A histidine set among prolines marked this binding site on a cupin type-2 domain-containing protein from Chloroflexota. It lay in a loop, near strands bearing a mixture of nonpolar and charged side chains.

The target sequence was: METMVYPGWRELVTFSTEGPQPQGLLDAEGLKVVVAGLLPGQSIPPHPESLGIFHILEGKGWMTVAGERLAIEAGATVIVPGGVARGLEAQTQLAFMATRVAA

The starting design, an 87-residue minibinder, was: SREERRKRAEELFTKLAVLADKLAKGQPLSKEEEKEFEEYAREFAKYGTVKQVRQWFETSEEQAEIVVKAVRKAFEEQGIEDEDEAQ

Structure prediction before any mutation:
């Protein structure tokens, strides 16, 4: 895995009326990093994955974590344990980085 | 309505994703869980698309493809076309 400098997230994130369009930055053994965007009113339904670290880059909305709806906004960091269902709902245009860490 | 259909697809996706997570971890489903997985896929095919499944899994292509396989089978068996993959 080589050291990389990626363009700013605004150049990488895609907002689409068809739903989130995740852009992969890293796909290595046990580690994946994506950036993605949601238009107002779009959502990602709750679902389990491995341990997730979410950095909210722009906007406001909610994450549902283990059934609990938590307000989020730009600057927030959310850490979701592996196997715990998580989802997102955009109130405004919402951009985030998600990192997955396999056990 | 379109919104109601989307909400139905979202609910079924969550149920499919829970079972797909077990499969991705190499855990077998019980007979009851296998029947539920197939039924959720059949119902999902009435409201959702393969594209939505892939878009909603943020970081896991393996889990996405497990669900996609089940949903595609359900489309074929019911004679329903996937709006995003119709030819």
């Amino acid at each position: 895995m080589e050291t990389m400098v990626y363009p700013g997230w605004r150049e990488l994130v895609t907002f689409s009326t068809e739903g989130p369009q995740p852009q992969g930055l890293l796909d290595a053994e046990g580690l994946k990093v994506v950036v993605a965007g949601l238009l107002p009113g779009q959502s990602i339904p709750p679902h389990p994955e491995s341990l997730g670290i979410f950095h909210i880059l722009e906007g406001k909305g909610w994450m549902t974590v283990a059934g609990e709806r938590l307000a989020i906004e730009a600057g927030a960091t959310v850490i979701v344990p592996g196997g715990v269902a998580r989802g997102l709902e955009a109130q405004t245009q919402l951009a985030f980085m998600a990192t997955r860490v396999a056990a | 309505s379109r919104e109601e259909r989307r909400k139905r697809a979202e609910e079924l996706f969550t149920k499919l994703a829970v079972l797909a997570d077990k499969l991705a971890k190499g855990q077998p489903l019980s007979k009851e869980e296998e029947k539920e997985f197939e039924e959720y896929a059949r119902e999902f095919a009435k409201y959702g698309t393969v594209k939505q499944v892939r878009q909603w899994f943020e970081t896991s292509e393996e889990q996405a493809e497990i669900v996609v396989k089940a949903v595609r089978k359900a489309f074929e068996e019911q004679g329903i076309e996937d709006e995003d993959e119709a030819q």

Binder helix 1 lay along the target's P45, P46, H47 and P48, while the binder loop between helices 3 and 4 reached the target's K32, V34 and R100. All structures and outcomes were computed, and none was measured. Each trial applied one or two swaps to the best design so far, called the incumbent.

Trial 1, D21E+W56R, likely lost to the incumbent on predicted binding by a wide margin. Binder D21 in helix 1 had rested on target P48, and W56 in helix 3 had covered target P20, I44 and P45 while hydrogen bonding to the backbone of S43. The variant could not be placed reliably. Putting a charge where an aromatic ring had met nonpolar surface was a plausible cause, but neither swap was tested alone.

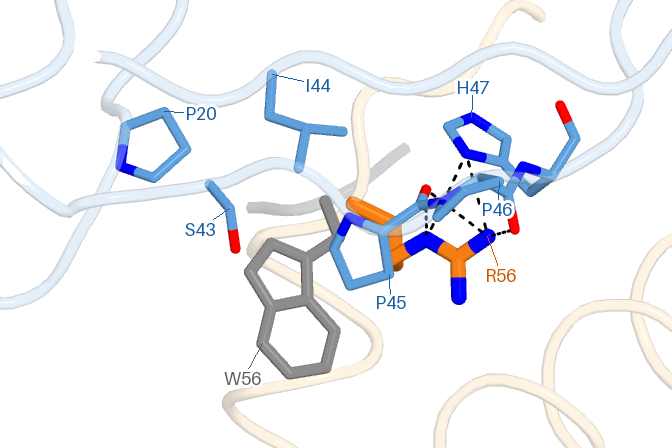
Binder swap W56R, with the old side chain gray, the new one orange, and target residues including P20, S43, I44 and P45 blue. Here and below, any dashes link polar atoms that lie close in one sampled model; a bond that most other predictions lack is treated as absent in the text.

The predicted outcome of trial 2, E10F+Q55W, was a large loss of binding. Binder E10 in helix 1 had hydrogen bonded to target S43 and touched P45, while Q55 in helix 3 had leaned on target P20. No dependable complex emerged. Phenylalanine could not supply that hydrogen bond and tryptophan may have been too bulky, though their shares of the loss were unknown.

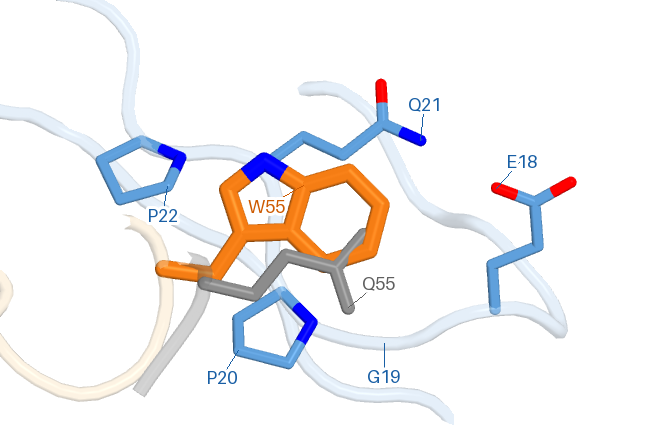
Binder swap Q55W beside the target stretch from E18 to P22.

Following F13L+E61Q in trial 3, the binder was expected to bind far less tightly. The ring of binder F13 in helix 1 had lain against target P45 and H47, and E61 in helix 4 had formed a salt bridge with target K32. The swaps removed both the ring and the charge, and either change might explain why the variant's position became uncertain.

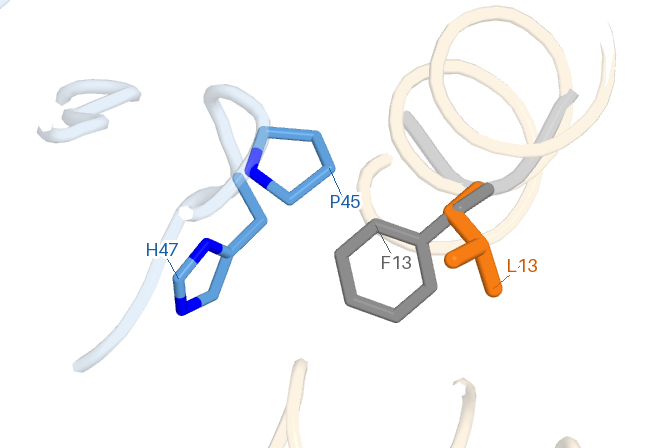
Binder swap F13L near target P45 and H47, with the variant laid onto the earlier design's pose.

In trial 4, A17E fell far behind the incumbent on predicted binding. The methyl group of binder A17, in helix 1, had sat directly against target H47. With glutamate there, no reliable arrangement was found, suggesting that this close approach left little room for a longer, charged side chain.

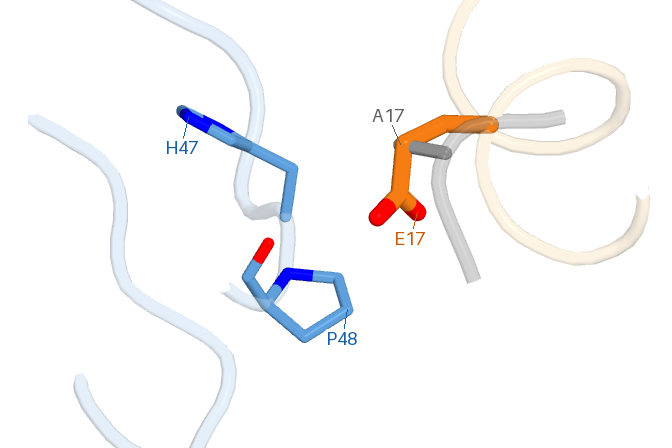
Binder swap A17E beside target H47 and P48.

The computed result of trial 5, E10D+F13Y, was a steep drop in binding. Binder D10 preserved the contacts with target S43 and P45, whereas Y13 kept P45 but lost H47. Binder Q55 also left target P20. The added hydroxyl may have displaced the ring from the histidine, although a cost from the shorter acid could not be excluded.

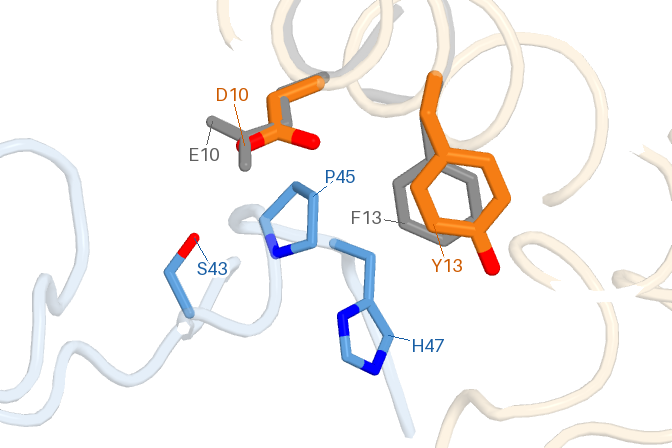
Binder swaps E10D+F13Y with target S43, P45 and H47.

After E58F+Q63E in trial 6, the binder was predicted to bind about as tightly as the incumbent. In the binder loop, E58 had touched target I44, paired with R86 and made a backbone hydrogen bond to the like-charged E49. F58 instead nestled among target P22, V34, I44, F96 and A98. In helix 4, binder Q63 had only grazed target P48 and E49, while E63 formed a salt bridge with target R100. The new interactions may simply have offset those surrendered, and neither swap was kept.

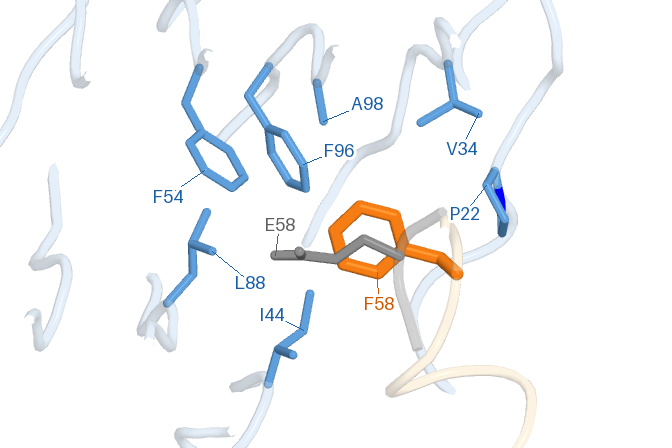
Binder swap E58F among target residues including P22, V34, I44, F96 and A98.

Trial 7, W56M+Q63M, likely lost heavily to the incumbent on modelled binding. The variant had no trustworthy placement. Methionine was nonpolar, but lacked the broad face that binder W56 had offered target P20, I44 and P45, and could not donate a hydrogen bond to S43. Since binder Q63 had made so little contact, the missing tryptophan seemed the likelier cause, though the pairing left this unproven.

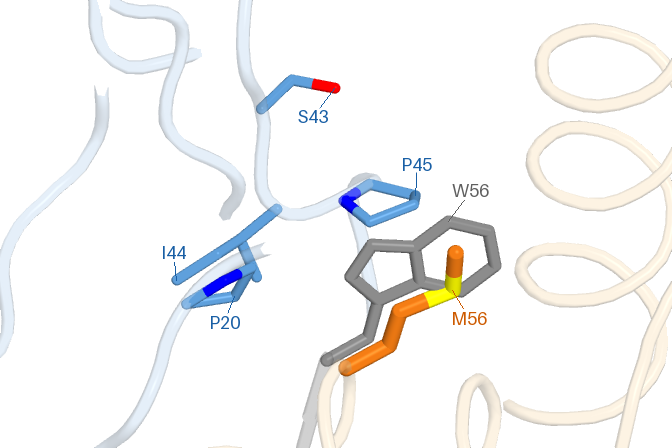
Binder swap W56M with target P20, S43, I44 and P45.

The outcome of trial 8, E61D, was no real change in predicted binding. Like the glutamate before it, binder D61 formed a salt bridge with target K32 while lying near the negative charge of target D27. Shortening the acid apparently left that balance intact, and the incumbent stayed.

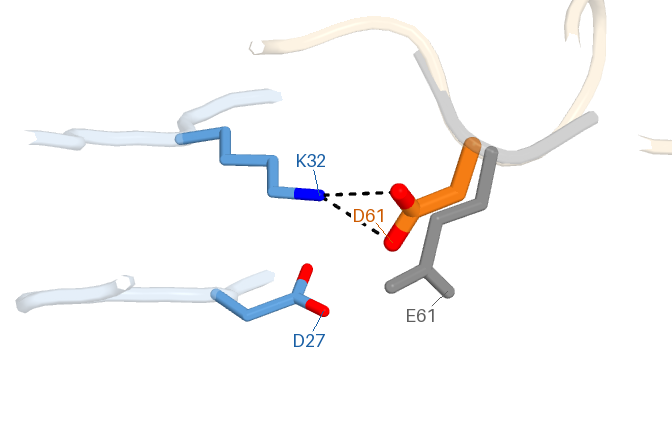
Binder swap E61D near target D27 and K32.

With A17F+Q63H in trial 9, the binder was expected to hold the target much more weakly. Binder A17 had fitted against target H47, and Q63 had skimmed target P48 and E49, but no new contacts could be assigned with confidence. Crowding at position 17 would agree with the A17E result, although the second swap might also have contributed.

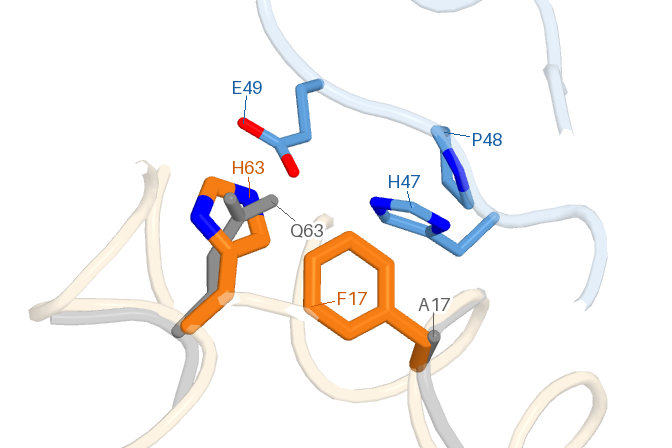
Binder swaps A17F+Q63H near target H47, P48 and E49, with the variant laid onto the earlier design's pose.

In trial 10, F13V trailed the incumbent badly on computed binding. Binder V13 still touched target P45 but no longer reached H47. Elsewhere, binder K51 lost its salt bridge with target E18 and W56 left target I44, while new hydrogen bonds formed to target K32 and P48. The short, branched side chain seemed unable to span both partners of the ring, with effects that spread across the interface.

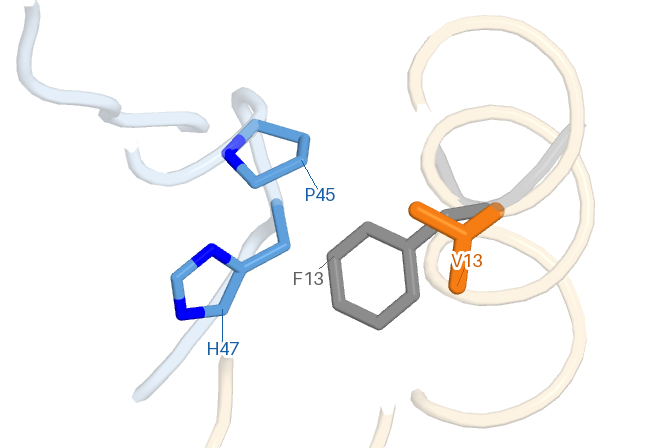
Binder swap F13V beside target P45 and H47.

The predicted effect of trial 11, F13N+D21E, was a large loss of binding. A small amide replaced the ring against target P45 and H47, and a longer acid replaced the residue on target P48. The resulting complex was too uncertain to interpret. Loss of nonpolar surface at binder position 13 offered a reasonable explanation, without clearing D21E.

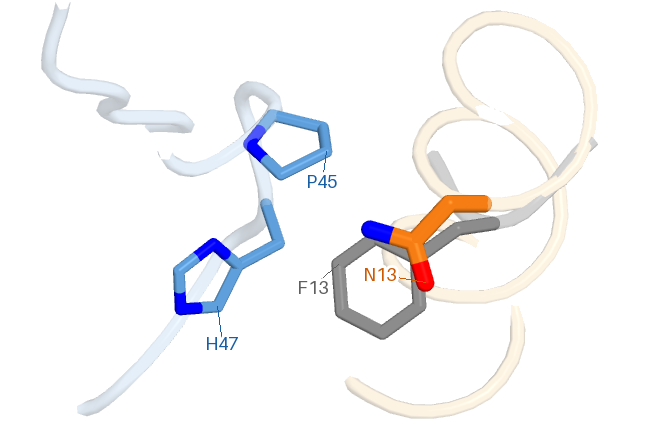
Binder swap F13N near target P45 and H47, with the variant superimposed on the earlier design's pose.

Following F13M in trial 12, the binder was predicted to bind less tightly. Binder M13 retained target P45 and gave up H47. The setback was milder than with valine, perhaps because a long, flexible side chain filled more of the space vacated by the ring.

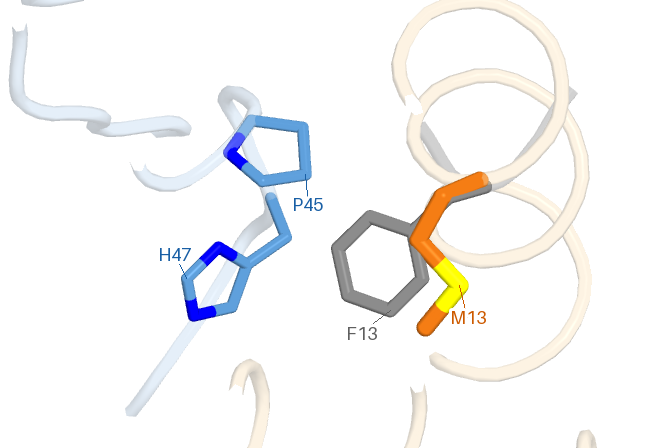
Binder swap F13M beside target P45 and H47.

Trial 13, F13D, likely lost by a long way on predicted binding. No convincing placement survived the change. Aspartate probably suited this spot poorly because it offered little surface to target P45 and H47, and its charge would be costly to shield from water. The starting design remained the incumbent.

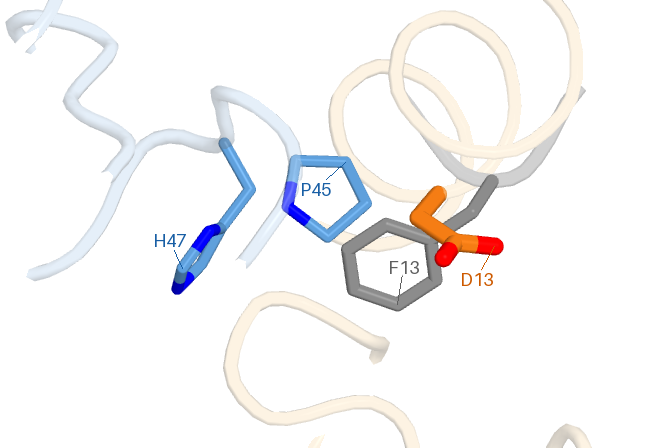
Binder swap F13D near target P45 and H47, with the variant laid onto the earlier design's pose.

The outcome of trial 14, T59L, was a predicted gain in binding. In the binder loop, T59 had touched target K32, V34 and R100, with backbone hydrogen bonds to K32, E49 and R100 and a further hydrogen bond to E49. L59 lay against target V34, A98 and R100, keeping only the backbone bond to R100. A larger nonpolar side chain apparently fitted these strands well enough to outweigh the lost hydrogen bonds. T59L was carried forward in the new incumbent.

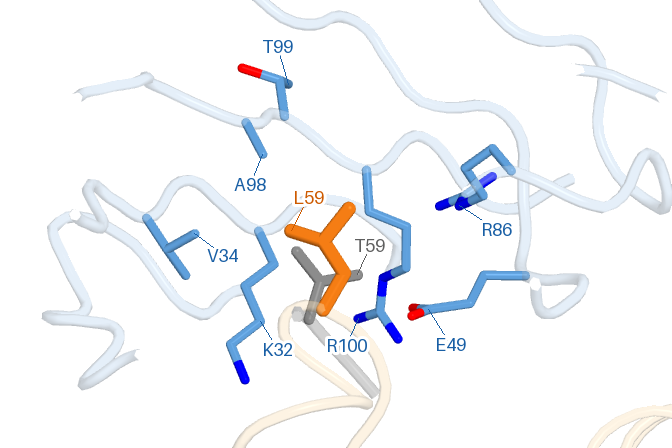
Binder swap T59L among target residues including K32, V34, E49, A98 and R100.

After F13T+E58D in trial 15, the binder was expected to bind far less tightly than that incumbent. Binder F13 had still met target P45 and H47, while E58 now rested on target P22, close to the like charge of E49. The variant could not be positioned with confidence. Threonine probably shared valine's lack of reach, but shortening the loop acid may have added to the loss.

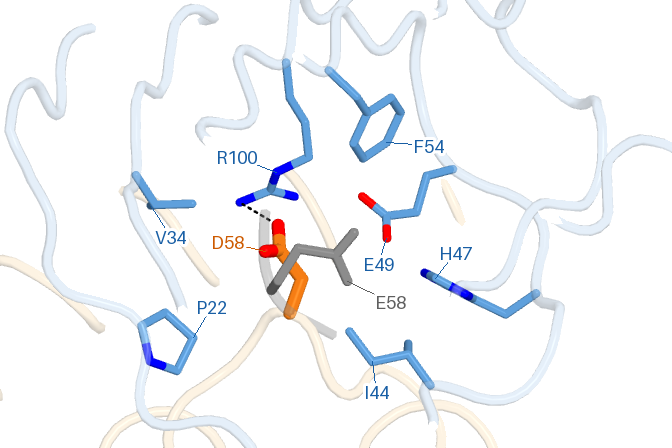
Binder swap E58D among target residues including P22, I44, H47 and E49.

Trial 16, D21Y+Q63L, likely beat the incumbent on predicted binding. Where binder D21 had touched only target P48, Y21 extended across P48, E49 and G83 and hydrogen bonded to the G83 backbone. Binder Q63 had by then acquired a hydrogen bond to the backbone of target P48, which L63 gave up for a glancing contact. Binder V18 also gained contact with target P48, and binder K51 and Q55 with target E18, while W56 left target I44. The tyrosine's wider reach was a plausible source of the gain, but no variant separated the swaps. Both were carried forward.

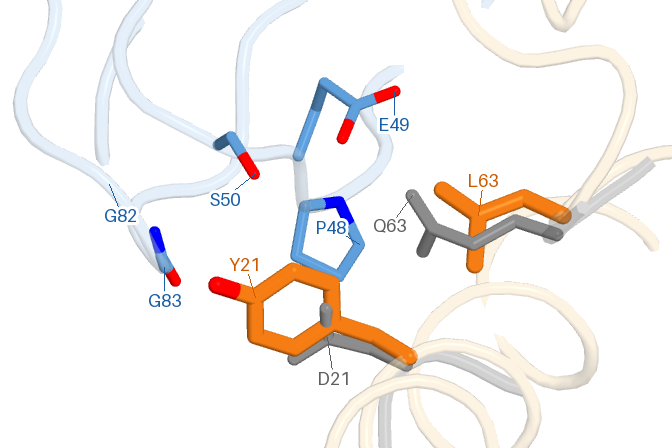
Binder swaps D21Y+Q63L with target P48, E49, S50, G82 and G83.

The computed outcome of trial 17, L59P, was a large loss of binding. Binder L59 had lain on target V34, A98, T99 and R100. P59 touched target K32, V34 and R100, and its backbone hydrogen bond went to K32 in place of R100. Contacts from binder helix 3 shifted too. Proline's short ring, rigid backbone and missing amide hydrogen probably prevented it from sitting as leucine had, and L59 was retained.

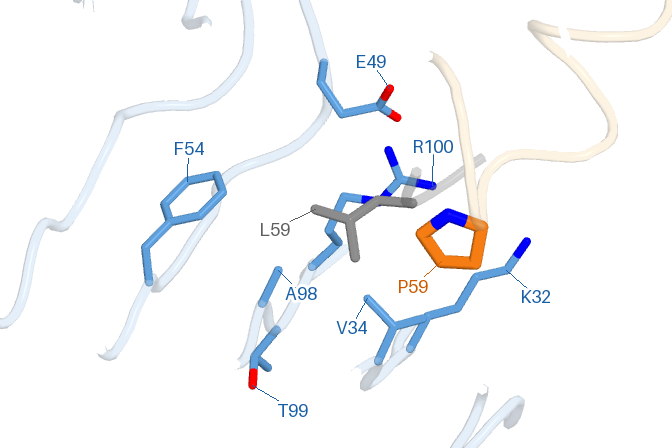
Binder swap L59P among target residues including K32, V34, A98, T99 and R100.

The best design overall was D21Y+T59L+Q63L, which had a confidently modelled interface and far better predicted binding than the start.

Its sequence was: SREERRKRAEELFTKLAVLAYKLAKGQPLSKEEEKEFEEYAREFAKYGTVKQVRQWFELSEELAEIVVKAVRKAFEEQGIEDEDEAQ

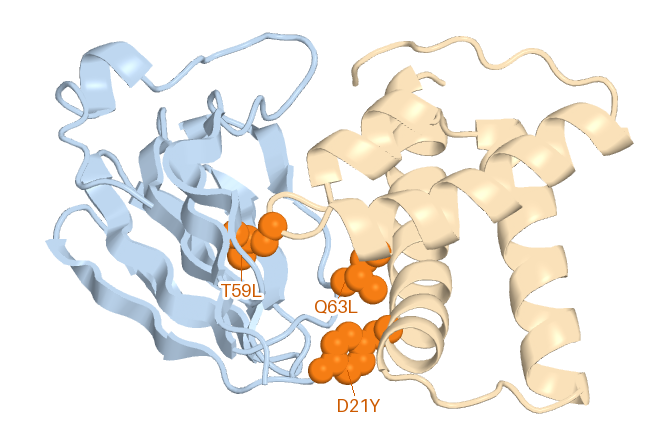
The final complex, with the target pale blue, the binder pale orange and the side chains that differ from the start as orange spheres.

Along the target's proline-rich loop, the predictions favored phenylalanine at binder position 13 to span target P45 and H47, and a small alanine at position 17 against the same histidine. On the target strands they favored leucine at binder position 59, filling the surface around V34 and A98 while keeping a backbone hydrogen bond to R100. Tyrosine at binder position 21, reaching target G83, was favored in combination with leucine at 63. Tryptophan at 56 appeared worth keeping, though it was only ever replaced alongside another swap, and either acid served at 61. The changes to avoid were replacing the phenyl ring at 13, adding bulk or charge at 17, and putting proline at 59.